Fitting a nanobody to an MmcQ/YjbR family protein

The site on this MmcQ/YjbR family DNA-binding protein posed a problem of mixed chemistry. Its helices displayed methionine, tyrosine, leucine and valine close to acidic and basic side chains. A binder had to cover the greasy surfaces while leaving the charges either in water or beside a suitable partner.

Target sequence: MNGPLDSWDKAEAFALTLPGTARSTIYNMPMVMVAKNRRPFLVTGHEAKTSFAVPVDEGYAEMLMETDPDSFWQSPHYAGSGAVLVRYASPDPERVRHVIEHAHALAAVKKNRPPRKK

Starting nanobody: QVQLVETGGGLVQAGGSLRLSCAASGNIRLILYMGWYRQAPGKQRELVAAILSSGYALYADSVQGRFTISRDNAKNAVYLQMNSLTPEDTAVYFCNASIVPRDDPDGTYRYWGQGTQVTVSS

Predicted structure:
């Protein structure tokens, strides 16, 4: 239950304990998705040396960065989006687990990811 | 097409307590979070507290230990118990929610109540 989420493998392992999840890739980046609708909620992202990316909503991203900037940030790539970067160095792995659970719940209510056009 | 209805504001003496309530209704598939922001005259709006659908709560440092947020999922309602109030807690308190609507499950939308005045006299 406890323990740091200070690597992709650890964050991924926690995410896979959540219901109906599966590994995959998006743009050749490892990710975890809700299996039924194929929507990602955990992605290695564009800052992979220090952080992983979590698609959340814009309001929650703002709250996280305001209350815990040591754990949560956005690069210019993600600015203004609903995605937040989570630092592997975060001192608060319990908060990080709750953020992953939030992203999972959000992904689970979305429509199926559109099929690629042939 | 979501309404947030706030109740419970008012005037209270320093050291006293108030309980705010907010109920959400309308086109709701999932409430991602509910909570409160506040704004005092001449200041920027600031987060007070929020609670996720999981029951996980967030608090501003200035209210930690004095305020408690809770939820009733059956009523789509959130409650803020405010204890040990000081004049610095005087503000308009706005209920806030982020919601996935029933007819746009890929969308997330933020909604705001009209605000309720909390005044703490010394």
């Amino acid at each position: 239950m406890n323990g740091p989420l200070d690597s992709w493998d650890k964050a991924e392992a926690f995410a896979l304990t959540l219901p109906g999840t599966a590994r995959s890739t998006i743009y050749n980046m490892p990710m975890v998705m809700v299996a039924k609708n194929r929507r990602p909620f955990l992605v290695t992202g564009h800052e992979a040396k220090t952080s992983f990316a979590v698609p959340v909503d814009e309001g929650y991203a703002e709250m996280l960065m305001e209350t815990d900037p040591d754990s949560f940030w956005q690069s210019p790539h993600y600015a203004g989006s609903g995605a937040v970067l989570v630092r592997y160095a975060s001192p608060d792995p319990e908060r990080v687990r709750h953020v992953i659970e939030h992203a999972h719940a959000l992904a689970a209510v979305k429509k199926n990811r559109p099929p690629r056009k042939k | 097409q979501v309404q947030l209805v706030e109740t419970g504001g008012g005037l209270v003496q320093a050291g006293g307590s108030l309980r705010l309530s907010c109920a959400a209704s309308g086109n709701i598939r999932l409430i991602l979070y509910m909570g409160w922001y506040r704004q005092a005259p001449g200041k920027q709006r600031e987060l007070v507290a929020a609670i996720l659908s999981s029951g996980y709560a967030l608090y501003a440092d200035s209210v930690q230990g004095r305020f408690t947020i809770s939820r009733d999922n059956a009523k789509n309602a959130v409650y803020l118990q405010m204890n040990s109030l000081t004049p610095e807690d005087t503000a308009v308190y706005f209920c806030n929610a982020s919601i996935v609507p029933r007819d746009d499950p890929d969308g997330t939308y933020r909604y705001w109540g009209q605000g309720t005045q909390v005044t703490v006299s010394s």

All structures and binding outcomes here came from a structure prediction model, and none was measured in an experiment. Residues are numbered sequentially along each chain, without an antibody numbering scheme.

In the starting model, the nanobody used all three binding loops (CDR1, CDR2 and CDR3) and part of its framework. Its Y33, Y37, L47 and A50 gathered around target M63, while CDR3 formed salt bridges with target R39 and E62. Each mutant was built on the best design so far, called the baseline, and compared with it.

1. S53I+S54N raised predicted affinity. Of these CDR2 serines, S53 had lacked a steady partner and S54 had only grazed target H98. I53 lay against target H102 and A105, while N54 hydrogen-bonded to target H98 and E101, although binder L52 lost touch with H102. The longer side chains probably reached a helix that the serines had left underused, but their separate contributions were unresolved. Both entered the baseline.

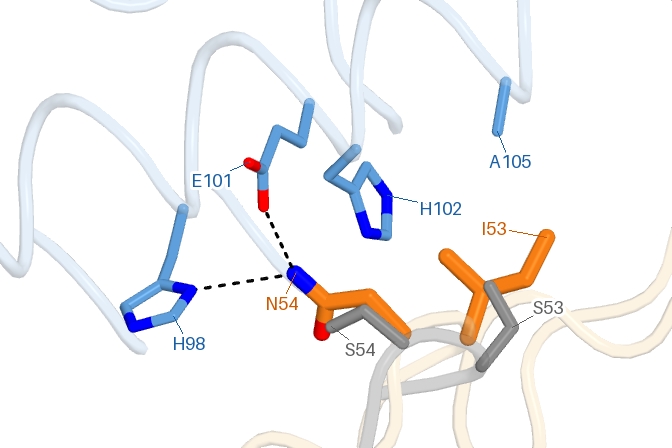
S53I+S54N beside target H98, E101, H102 and A105, with old side chains in gray, new ones in orange and target residues in blue. These views use one predicted model apiece and draw its polar contacts as dashes; the text follows the consensus of the predictions, so the two can differ.

2. L58Y produced a large predicted loss. The CDR2 leucine had rested on target M63. Tyrosine kept that contact, reached target R95 and hydrogen-bonded to target Y60, but binder A50 came away from M63. The ring may have been too bulky to share the methionine with its neighbors, whatever it gained elsewhere. Leucine stayed.

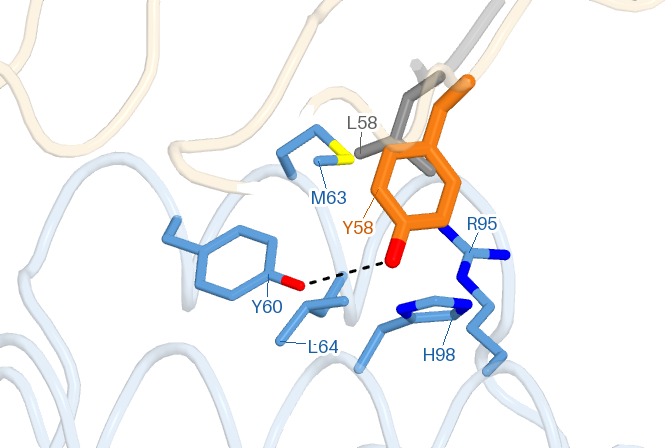
L58Y with target Y60, M63, L64, R95 and H98.

3. With R29S+S98N, the modelled interaction became much weaker, and the pair was dropped. In CDR1, R29 had brushed target V109, whereas serine found no lasting contact. In CDR3, asparagine preserved the hydrogen bond from position 98 to target D57, but binder L32 no longer touched that aspartate. These modest changes did not clearly explain so large a loss.

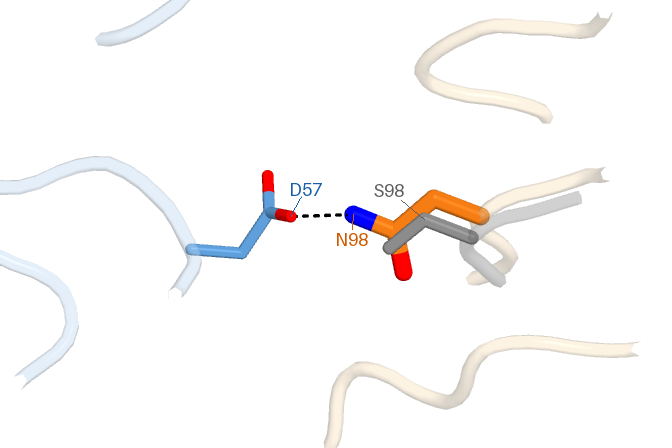
S98N next to target D57.

4. D106T made predicted affinity fall sharply. The CDR3 aspartate had formed a salt bridge with target R39 and a hydrogen bond to the backbone of target K111. Threonine still leaned on K111 but made neither polar interaction, and binder L32 lost its contacts with target D57 and H102. A neutral hydroxyl was apparently a poor substitute for a carboxylate at this basic patch, so D106 remained.

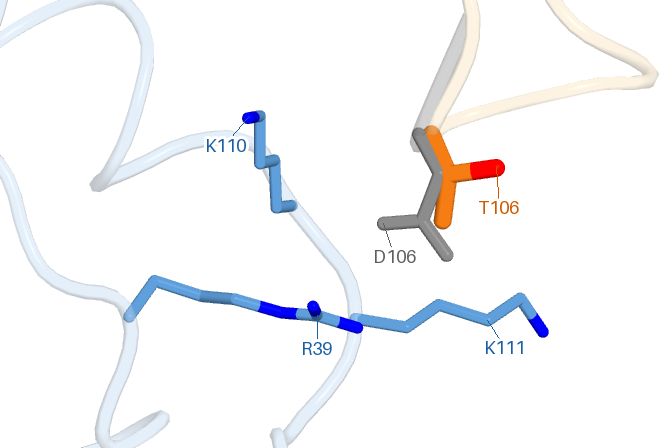
D106T with target R39, K110 and K111.

5. Y109Q gave a predicted gain and joined the baseline. Neither tyrosine nor glutamine at this CDR3 position touched the target consistently, and the only contact change was that binder L32 left target H102. The contacts did not account for the improvement.

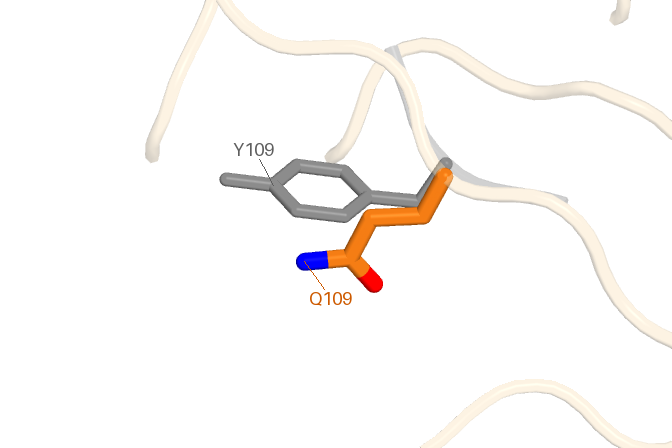
Y109Q, with no target residue near enough to be drawn.

6. Y33Q greatly weakened the modelled interaction and was discarded. The CDR1 tyrosine had spread across target G59, Y60 and M63. Glutamine reached only M63, which also lost its contact with binder L58. Glycine leaves a helix surface exposed, and a broad ring probably covered that spot better than a flexible amide could.

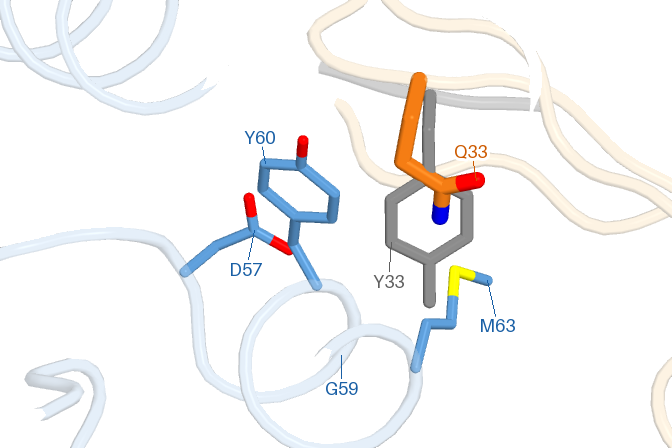
Y33Q beside target D57, G59, Y60 and M63.

7. N96Y+D106G, both in CDR3, brought a steep predicted loss. Y96 settled against target M63, which asparagine had only skimmed, but glycine gave up the salt bridge to target R39 and the backbone hydrogen bond to target K111. Binder Y33 also shifted from target G59 toward D57 and H102, which lost their respective contacts with binder L32 and I53. Given the D106T result, the missing carboxylate was a likely contributor, though Y96 could have shared the blame. Neither mutation was kept.

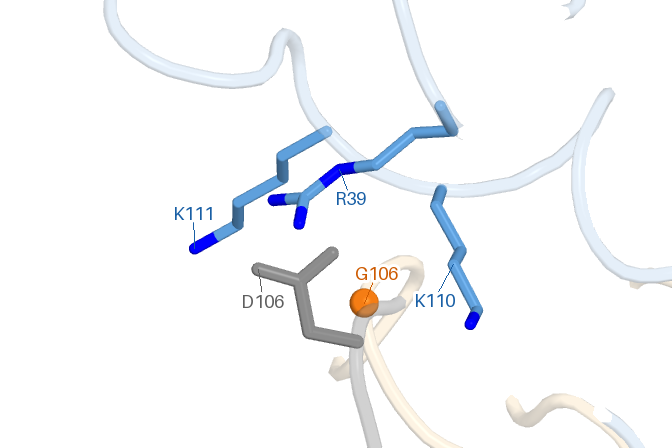
D106G near target R39, K110 and K111.

8. Predicted affinity fell far below the baseline with Y33R. Arginine kept the tyrosine's contacts with target G59 and M63 and added a salt bridge to target D57, but it lost target Y60. Meanwhile, binder L32 replaced I53 against target H102. As with glutamine, losing the ring and its Y60 contact seemed costly, even with a new charge pair. Tyrosine was retained.

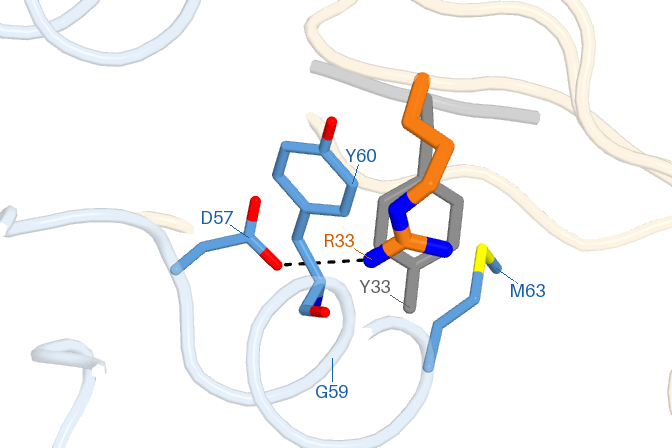
Y33R with target D57, G59, Y60 and M63.

9. A57T+L58V strengthened the modelled interaction, and this CDR2 pair was carried forward. Position 57 had no stable target contact before or after. L58 had been touching target Y60 and M63, whereas valine touched M63 and T67, and binder L32 regained target H102. A compact hydrophobic side chain may have fitted better here, consistent with the loss from tyrosine, but an indirect effect of T57 could not be excluded.

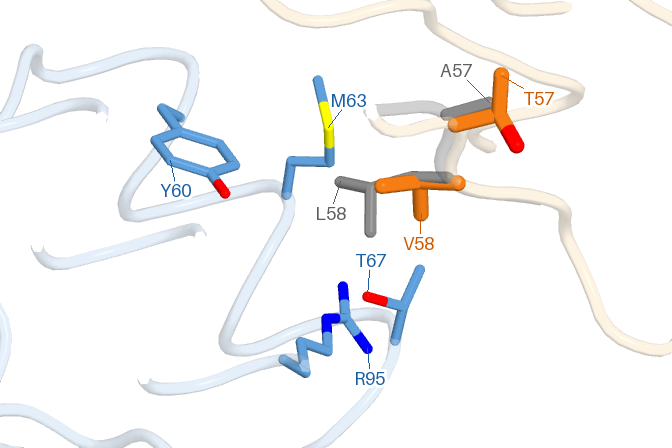
A57T+L58V alongside target Y60, M63, T67 and R95.

10. Y33W+I53P lowered predicted affinity, leaving the baseline unchanged. Tryptophan covered the same target residues as tyrosine and added a hydrogen bond to target D57. Proline lost the isoleucine's contact with target H102, which binder L52 picked up. Hydrogen bonds also vanished between binder N54 and target H98 and E101, and between the binder's L47 backbone and target E66. Proline may have distorted CDR2, although this mutant did not isolate its effect.

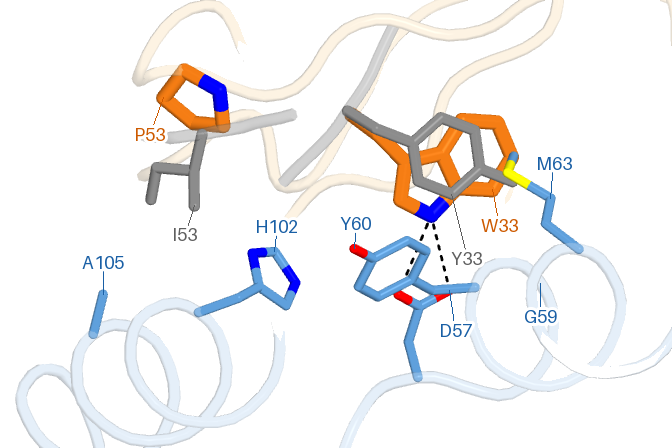
Y33W+I53P with target D57, G59, Y60, M63, H102 and A105.

11. A large predicted loss followed V58E+D106E, which was set aside. E58 stayed on target M63 and formed a salt bridge with target R95, but lacked the valine's contact with T67. E106 kept the bridge to target R39 while losing its hold on K111. Binder L32, L47 and A50 also lost contacts. Complementary charges were not enough, perhaps because glutamate was too long at 106, too polar at 58, or both.

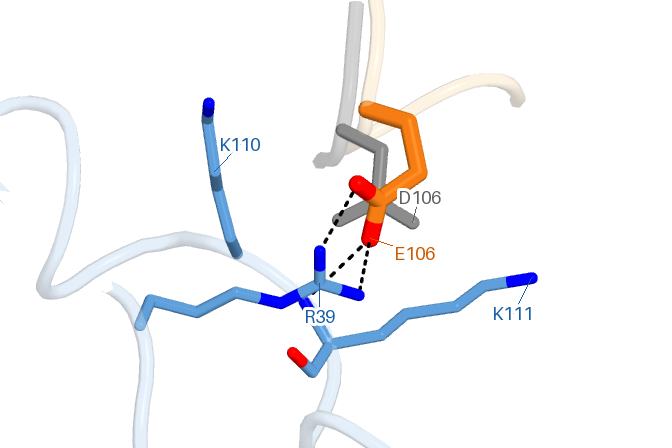
D106E beside target R39, K110 and K111.

12. Y33W+R110K left the modelled interaction weaker and was not adopted. Tryptophan again hydrogen-bonded to target D57, this time without touching Y60. In CDR3, lysine maintained the arginine's salt bridge to target E62 but not its packing against target G59, and binder L32 separated from target H102. Both swaps were chemically conservative, so the loss may have reflected a poorer fit of shape at either position.

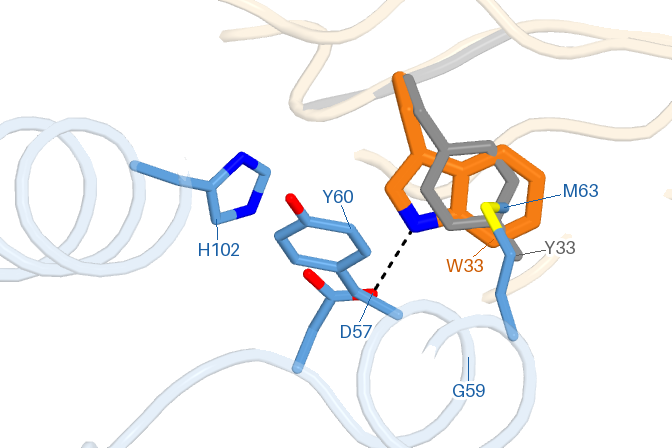
Y33W among target D57, G59, Y60, M63 and H102.

13. L32Y+T108Y cut predicted affinity severely, and the baseline stood. L32 in CDR1 and T108 in CDR3 had both nestled against target D57 and L106, with L32 also reaching H102. The mutant could not be placed reliably on the target, so its contacts were unknown. Crowding by two large rings aimed at the same patch was one possible cause.

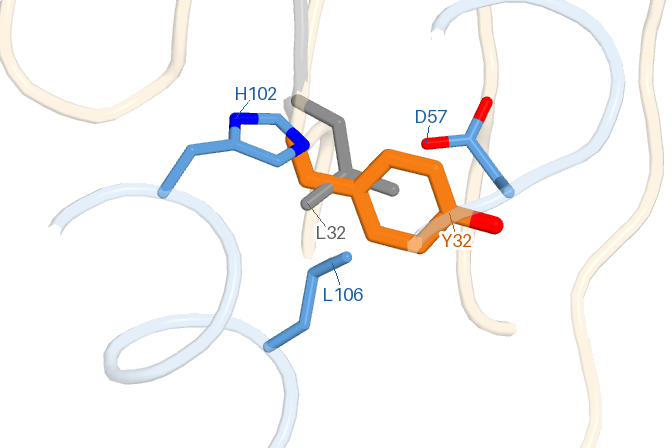
L32Y with target D57, H102 and L106.

14. Y33N+L52V resulted in a predicted loss and was dropped. Asparagine hydrogen-bonded to target D57 but surrendered the tyrosine's packing on G59, Y60 and M63. In CDR2, valine preserved the leucine's contact with target Y60. Elsewhere, binder V58 left target M63, and the backbone hydrogen bond from binder L47 to target E66 disappeared. The missing ring was a plausible cause, in line with Y33Q and Y33R, though L52V was never tested alone.

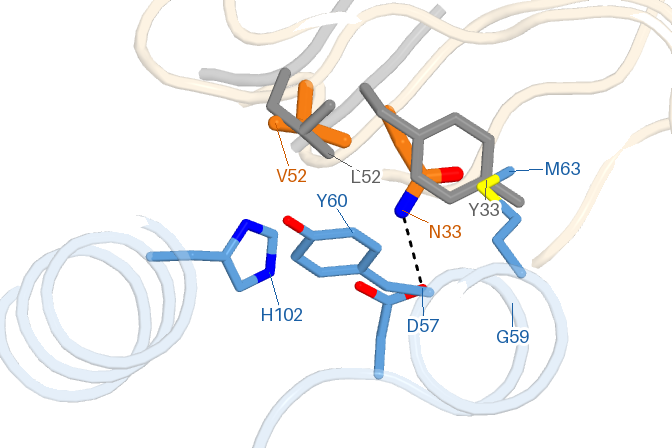
Y33N+L52V near target D57, G59, Y60, M63 and H102.

15. The modelled interaction weakened sharply with I53P+V58T, so neither was retained. Proline made only glancing contact with target H102, where isoleucine had packed, and binder L52 again moved in. Threonine kept the valine's contact with target M63 but not T67, and binder L47 lost its backbone bond to target E66. Threonine resembles valine in shape, so its polarity may have mattered, as may the proline's constraint on the loop.

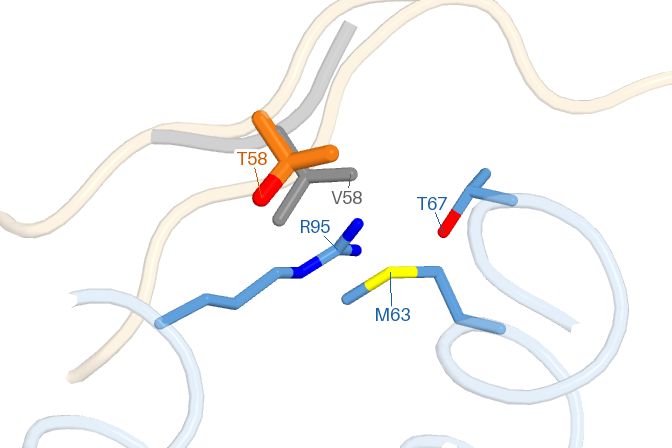
V58T beside target M63, T67 and R95.

16. N54D+Y56V caused a large fall in predicted affinity and was discarded. D54 still hydrogen-bonded to target H98, but it placed a negative charge near target E101, the asparagine's other partner. Also in CDR2, valine touched target H98 without reaching R95 as tyrosine had, and binder V58 lost target M63. Charge repulsion and reduced packing could both have contributed.

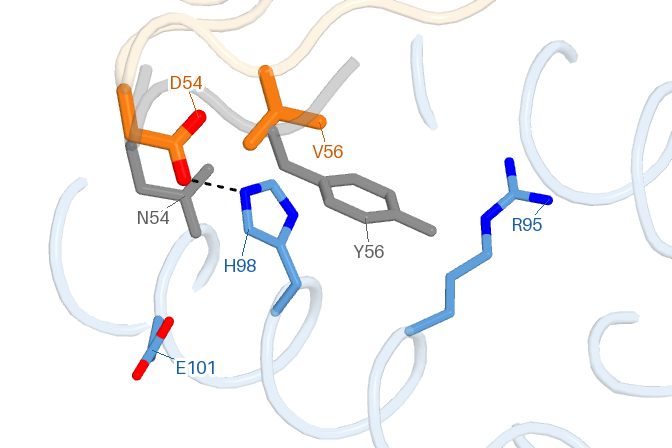
N54D+Y56V with target R95, H98 and E101.

The best design overall was mutant 9, carrying S53I+S54N+A57T+L58V+Y109Q. Its predicted binding was far stronger than that of the starting nanobody, and its interface was modelled with confidence.

Final nanobody: QVQLVETGGGLVQAGGSLRLSCAASGNIRLILYMGWYRQAPGKQRELVAAILINGYTVYADSVQGRFTISRDNAKNAVYLQMNSLTPEDTAVYFCNASIVPRDDPDGTQRYWGQGTQVTVSS

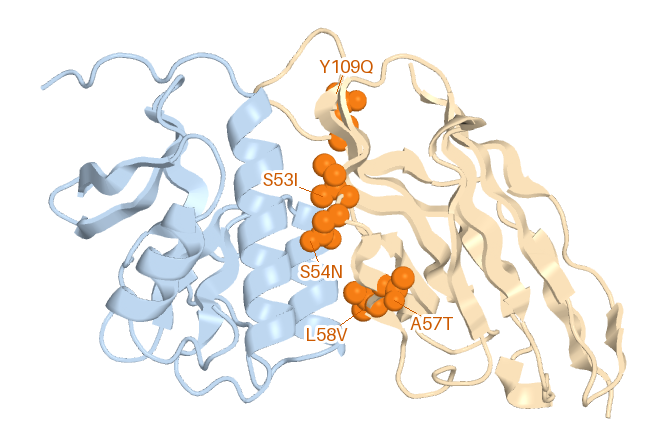
The final complex, with the target in pale blue, the nanobody in pale orange and side chains that differ from the start as orange spheres.

For this target, the predictions favored close hydrophobic packing around target Y60 and M63. Binder Y33 supplied the ring, supported by L47, A50, L52 and a compact nonpolar residue at 58. Along the helix bearing target H98, E101 and H102, they favored hydrophobic I53 together with the neutral amide of N54, with binder L32 and Y56 covering the surface on either side. At the charged edges, they favored aspartate at binder position 106, which engaged both target R39 and the K111 backbone. The best design also kept binder S98 paired with target D57, and binder R110 with target E62.

The clearest things to avoid, judging from single mutations, were a flexible polar chain at binder position 33, a bulky ring at 58 and loss of the carboxylate at 106. Paired mutations argued less directly against proline at 53, an acid at 54, polar residues at 58 and tyrosines at both 32 and 108. In these predictions, a new hydrogen bond or salt bridge seldom made up for disturbed packing.